User: The target is an antibiotic biosynthesis monooxygenase from Alcaligenaceae.

Target sequence: MFVNLIYFPEIKKGKEEAFLAWFDESNRRLSSFPGFVRRTLLEPVSAGQYVGLIEHASKKTFMDMHHSPTQAELRMLGRSIFDGEPDPQFYEIVRGV

Starting binder: MSDEEKRGELVEYLEMFLDSGVDGDEGEKLYQLFLKMSSKNKKEFLRIMKKLLKKFDSMDPETREAKFKGVLDVAEEMAKNN

Model: All structures and outcomes here are model predictions, untested by experiment.

User: In the starting binder, our template, Glu15 and Leu18 touch target Met76 and Arg79, Tyr31 hydrogen-bonds to target Glu73, and Lys80 has no steady contact. Do Glu15→Gly, Leu18→Trp, Tyr31→Phe and Lys80→Glu together undermine the template?

Model: Yes, predicted binding falls sharply, and no reliable pose emerges. Glycine cannot form a salt bridge and phenylalanine lacks tyrosine's hydroxyl, but this mutant cannot separate the causes.

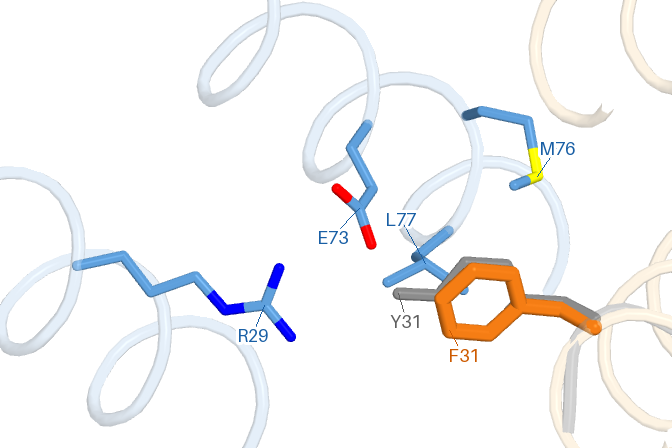
Tyr31→Phe overlaid near target Glu73, Met76 and Leu77, with the old side chain gray, the new orange and the target blue. Only one of the repeated predictions is pictured each time, with dashes for its possible hydrogen bonds; the description keeps to bonds found in a majority of the models.

User: Binder Arg7 pairs with target Glu73, while Val11, Leu14 and Tyr31 rest against target Met76. With Arg7→Leu, Val11→Pro, Leu14→Phe and Tyr31→Leu, is binding better, worse or the same?

Model: Far worse in the prediction, with no dependable pose. Proline may distort the binder's first helix, and two polar links to Glu73 become impossible.

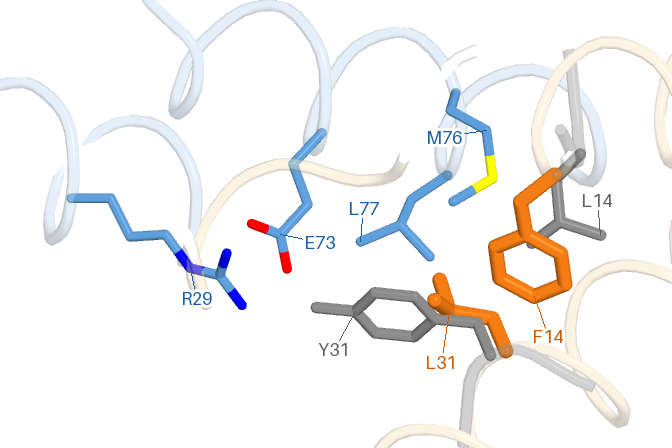
Tyr31→Leu and Leu14→Phe overlaid near target Glu73, Met76 and Leu77.

User: Val74, in the binder's fourth helix, makes no steady target contact. If the template acquires Val74→Glu, which way does binding move?

Model: Probably nowhere; predicted binding stays about level. The glutamate also stays off the interface, so the template is unchanged.

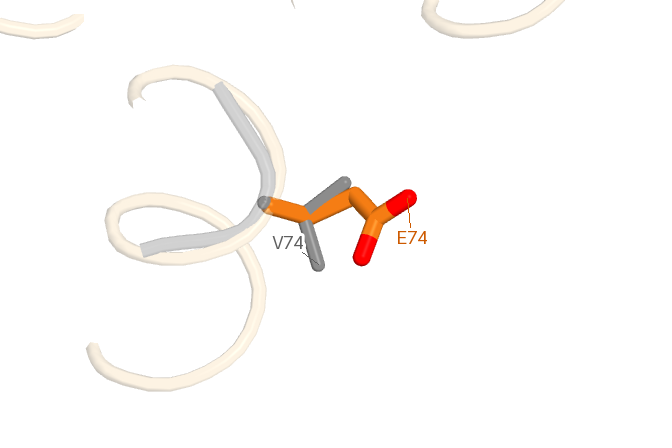
Val74→Glu, with no target residue close enough to draw.

User: Glu15, in the binder's first helix, lies against target Met76 and forms a salt bridge with Arg79. If I introduce Glu15→Lys, does binding go down?

Model: Yes, it is predicted to drop steeply, leaving the pose uncertain. Losing the bridge probably matters, and lysine may also repel Arg79.

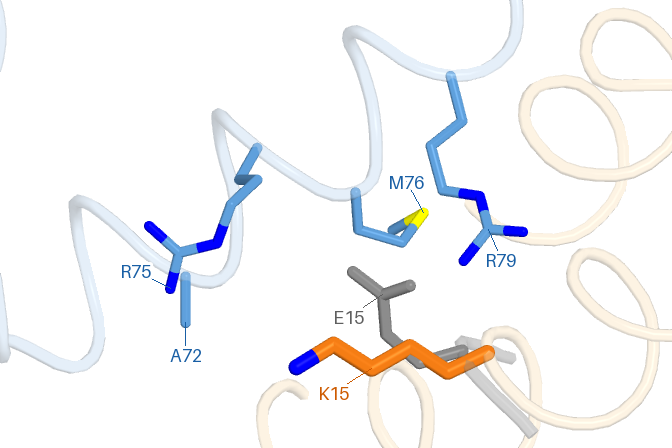
Glu15→Lys overlaid near target Arg75, Met76 and Arg79.

User: True or false: Glu15→Gly alone, at that same contact, strengthens binding.

Model: False; modelled binding is much weaker, with no settled pose. Repulsion is evidently unnecessary for the loss. Glycine gives up both bridge and packing, and may loosen the helix.

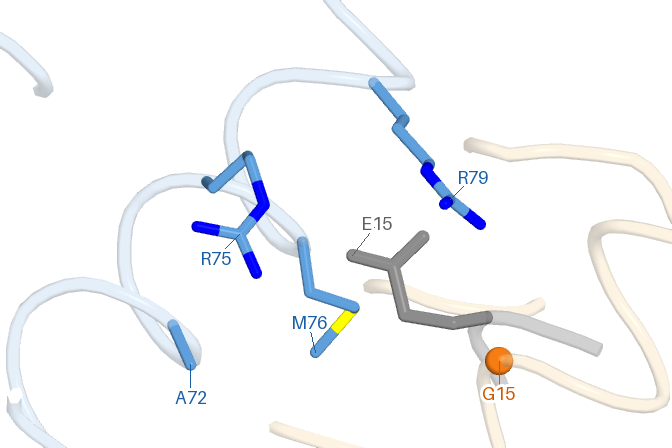
Glu15→Gly near target Met76 and Arg79.

User: Binder Arg7 bridges to target Glu73, Leu18 leans on Met76 and Arg79, Gly24 grazes Lys12, Arg79 and Ser80, and Glu28 hydrogen-bonds to Ser80. Do Arg7→Met, Leu18→Val, Gly24→Lys and Glu28→Gly together weaken the interaction?

Model: Yes, the predicted interaction weakens greatly, and placement is unreliable. Lost polar links, reduced packing or a new lysine beside positive target residues could each contribute.

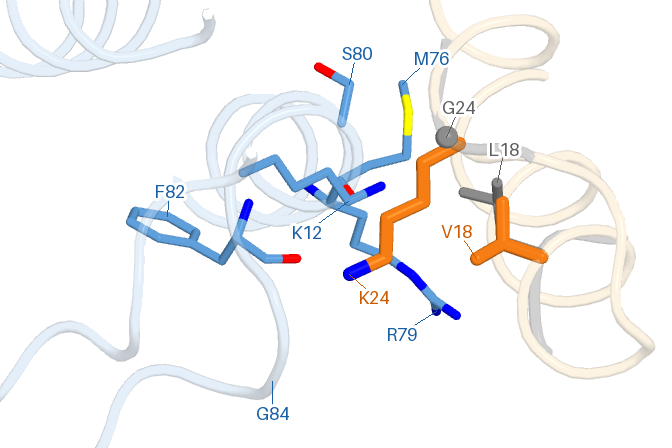
Leu18→Val and Gly24→Lys overlaid near target Lys12, Met76, Arg79 and Ser80.

User: Does Glu15→Tyr undermine what the template does at target Met76 and Arg79?

Model: Yes, severely in the model, which finds no trustworthy pose. Positive, tiny and aromatic replacements all lose, suggesting that the negative charge is what counts.

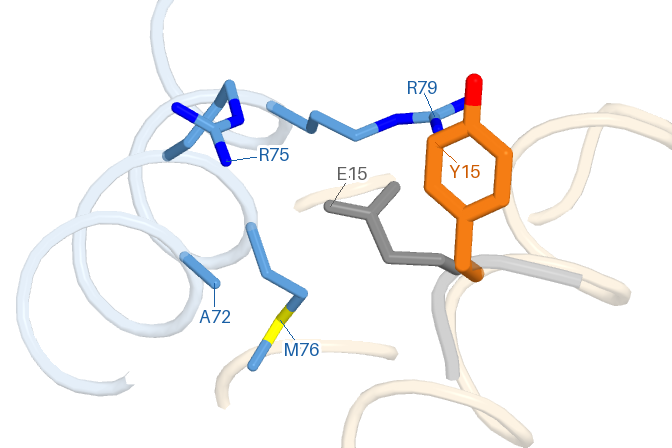
Glu15→Tyr overlaid near target Met76 and Arg79.

User: Binder Leu14, Glu15 and Tyr31 all touch target Met76, and Asp25 pairs with target Lys15. Is the mutant with Leu14→Asn, Glu15→Arg, Asp25→Asn and Tyr31→Ser better, worse or the same?

Model: Much worse, as predicted, and without a credible pose. It removes the acids of two salt bridges and puts small polar groups beside greasy Met76, though their separate costs are unknown.

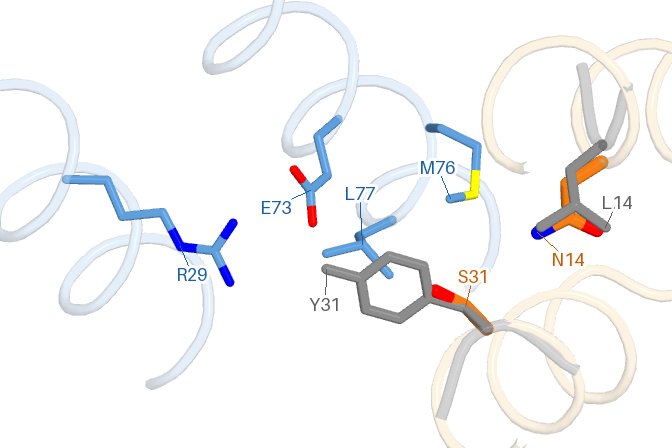
Tyr31→Ser and Leu14→Asn overlaid near target Glu73, Met76 and Leu77.

User: Arg7, in the binder's first helix, forms a salt bridge with target Glu73. Where would Arg7→His move binding?

Model: Far downward, the model suggests, with the pose in doubt. Histidine is shorter and mostly uncharged, so it probably cannot maintain that bridge.

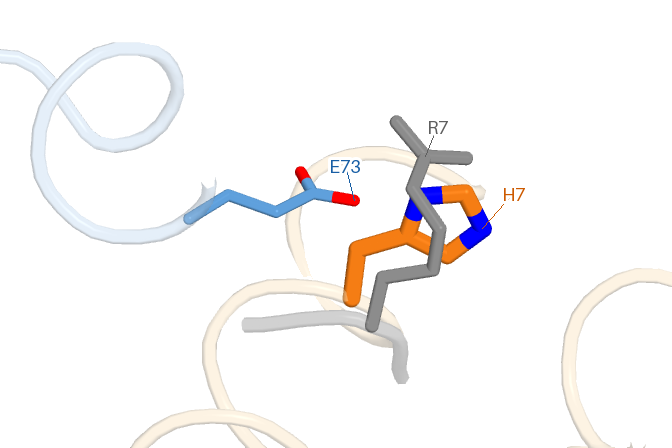
Arg7→His near target Glu73.

User: Binder Asp19 and Asp25 pair with target Arg79 and Lys15 respectively, Gly24 skims Ser80, and Tyr31 hydrogen-bonds to Glu73. If I introduce Asp19→Glu, Gly24→Val, Asp25→Gly and Tyr31→Phe, does binding go down?

Model: Yes, computed binding drops heavily, and no clear pose remains. Losing Asp25's charge or Tyr31's hydroxyl could explain it, as could crowding at position 24.

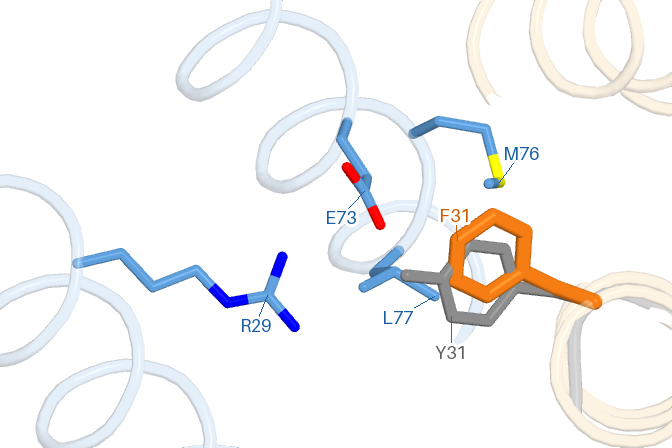
Tyr31→Phe overlaid near target Glu73, Met76 and Leu77.

User: Binder Arg7 and Val11 meet target Glu73, Val11 and Leu14 meet Met76, and Asp25 pairs with Lys15. True or false: combining Arg7→Leu, Val11→Asn, Leu14→Met and Asp25→Glu strengthens binding.

Model: False; expected binding is far weaker, and the pose is unresolved. Two edits are conservative, but Leu7 lacks the charge and Asn11 makes a nonpolar contact polar.

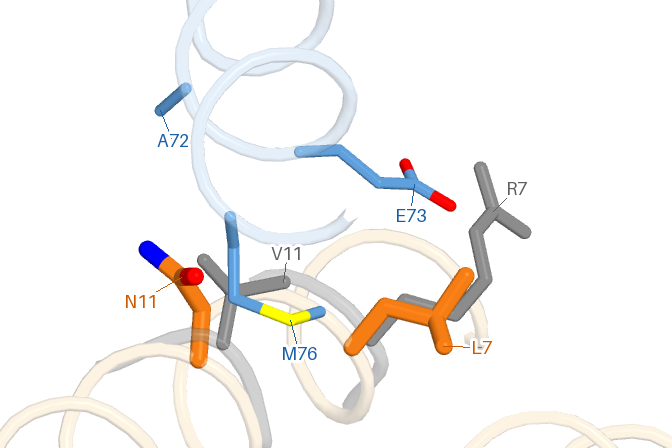
Val11→Asn and Arg7→Leu overlaid near target Ala72, Glu73 and Met76.

User: Gln32, in the binder's second helix, has no lasting target contact. Does Gln32→Tyr weaken the interaction?

Model: No, the predicted interaction tightens greatly, and this mutant becomes the template. Tyr32 settles against target Leu77, probably covering exposed nonpolar surface with its ring. Binder Glu28 now also touches Leu77, Arg7 adds packing on target Glu73, and Tyr31 gains a hydrogen bond to target Arg29.

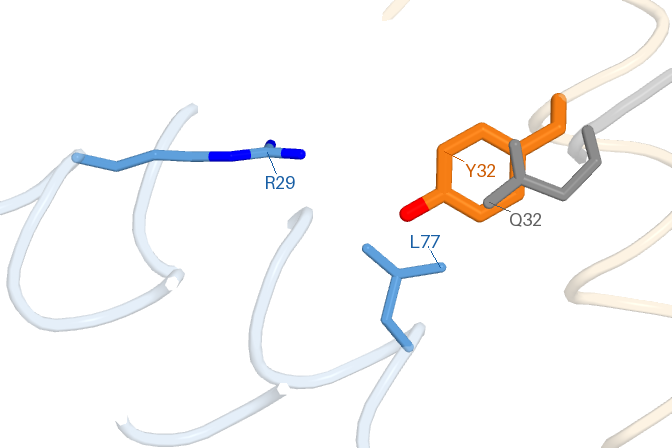
Gln32→Tyr near target Arg29 and Leu77.

User: Phe45, in the binder's third helix, has no regular target partner. Does Phe45→Leu undermine the new template?

Model: No, it builds on it with a clear predicted gain, so Leu45 is kept. Leucine has no steady partner either, and the contacts leave the gain unexplained.

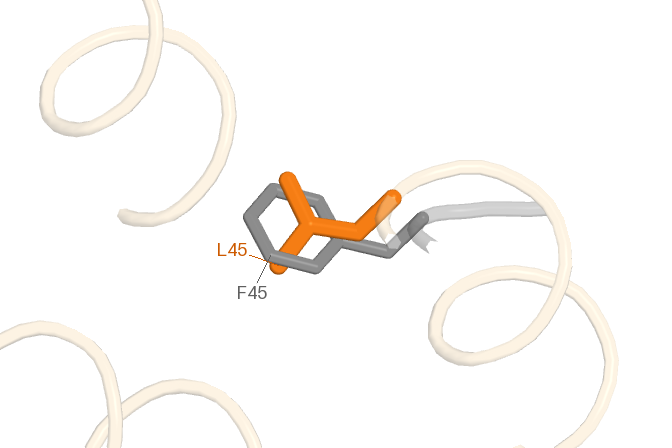
Phe45→Leu, with no target residue close enough to draw.

User: Binder Arg7 bridges to target Glu73, Glu28 touches Leu77 and hydrogen-bonds to Ser80, and Leu10 and Asp57 lack steady contacts. Are Arg7→Lys, Leu10→Ala, Glu28→Val and Asp57→Ala together better, worse or the same?

Model: Better in the prediction, and all four enter the template. Lys7 preserves the bridge, Val28 nestles against Leu77 and Ser80, and both alanines stay off the interface. Nonpolar packing may compensate for the lost hydrogen bond, but no single edit can be credited.

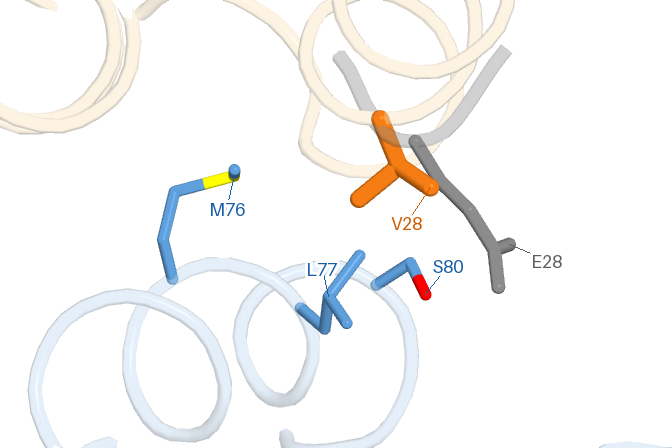
Glu28→Val near target Met76, Leu77 and Ser80.

User: Val11, in the binder's first helix, now fits against target Ala72, Glu73 and Met76. Which direction would Val11→Met move binding?

Model: Sharply downward, by prediction, so valine stays. Methionine still touches Glu73 and Met76 but loses Ala72. A compact, branched side chain may fit here better than a long, flexible one.

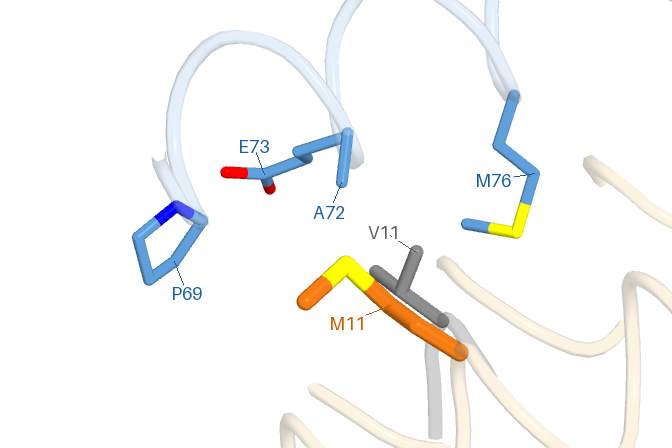
Val11→Met near target Ala72, Glu73 and Met76.

User: Binder Lys7 and Tyr31 engage target Glu73, Leu14 touches Met76, and Glu15 bonds to Arg79 and Met76's backbone. If I introduce Lys7→Arg, Leu14→Tyr, Glu15→Val and Tyr31→Ile, does binding go down?

Model: Yes, predicted binding plunges, with no convincing pose. Arginine served at position 7 earlier, so the other edits are likelier causes, especially the removal of Glu15's charge.

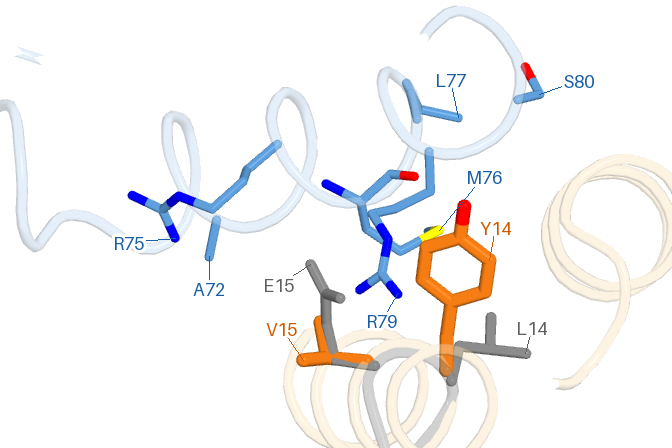
Glu15→Val and Leu14→Tyr overlaid near target Met76, Leu77 and Arg79.

User: Which design is best overall, and what does this target want?

Model: The best carries Arg7→Lys, Leu10→Ala, Glu28→Val, Gln32→Tyr, Phe45→Leu and Asp57→Ala. It is predicted to bind far better than the start, with a confidently modelled interface.

Final binder: MSDEEKKGEAVEYLEMFLDSGVDGDEGVKLYYLFLKMSSKNKKELLRIMKKLLKKFASMDPETREAKFKGVLDVAEEMAKNN

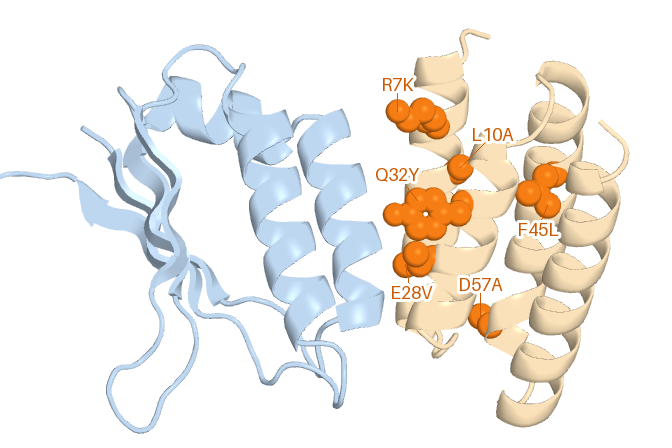
The final complex, with the target pale blue, the binder pale orange and changed side chains as orange spheres.

The predictions favor nonpolar packing from the binder's first two helices onto one target helix. Compact Val11, Leu14, Leu18 and Tyr31 cover target Met76, while Val28, Tyr31 and Tyr32 cover Leu77. Tyrosine at 32 gives the largest predicted gain from a single edit.

Around that patch, they favor complementary charges: lysine or arginine at binder position 7 for target Glu73, and glutamate at 15 for target Arg79. Binder Asp19 also pairs with Arg79, Asp25 with target Lys15, and Tyr31 hydrogen-bonds to Glu73, although these three are never edited alone.

The predictions argue against removing the charge at 7 or 15 and against methionine at 11. Every mutant replacing Leu14, Leu18 or Tyr31 also fares poorly, but always alongside other edits, so keeping them is a cautious inference.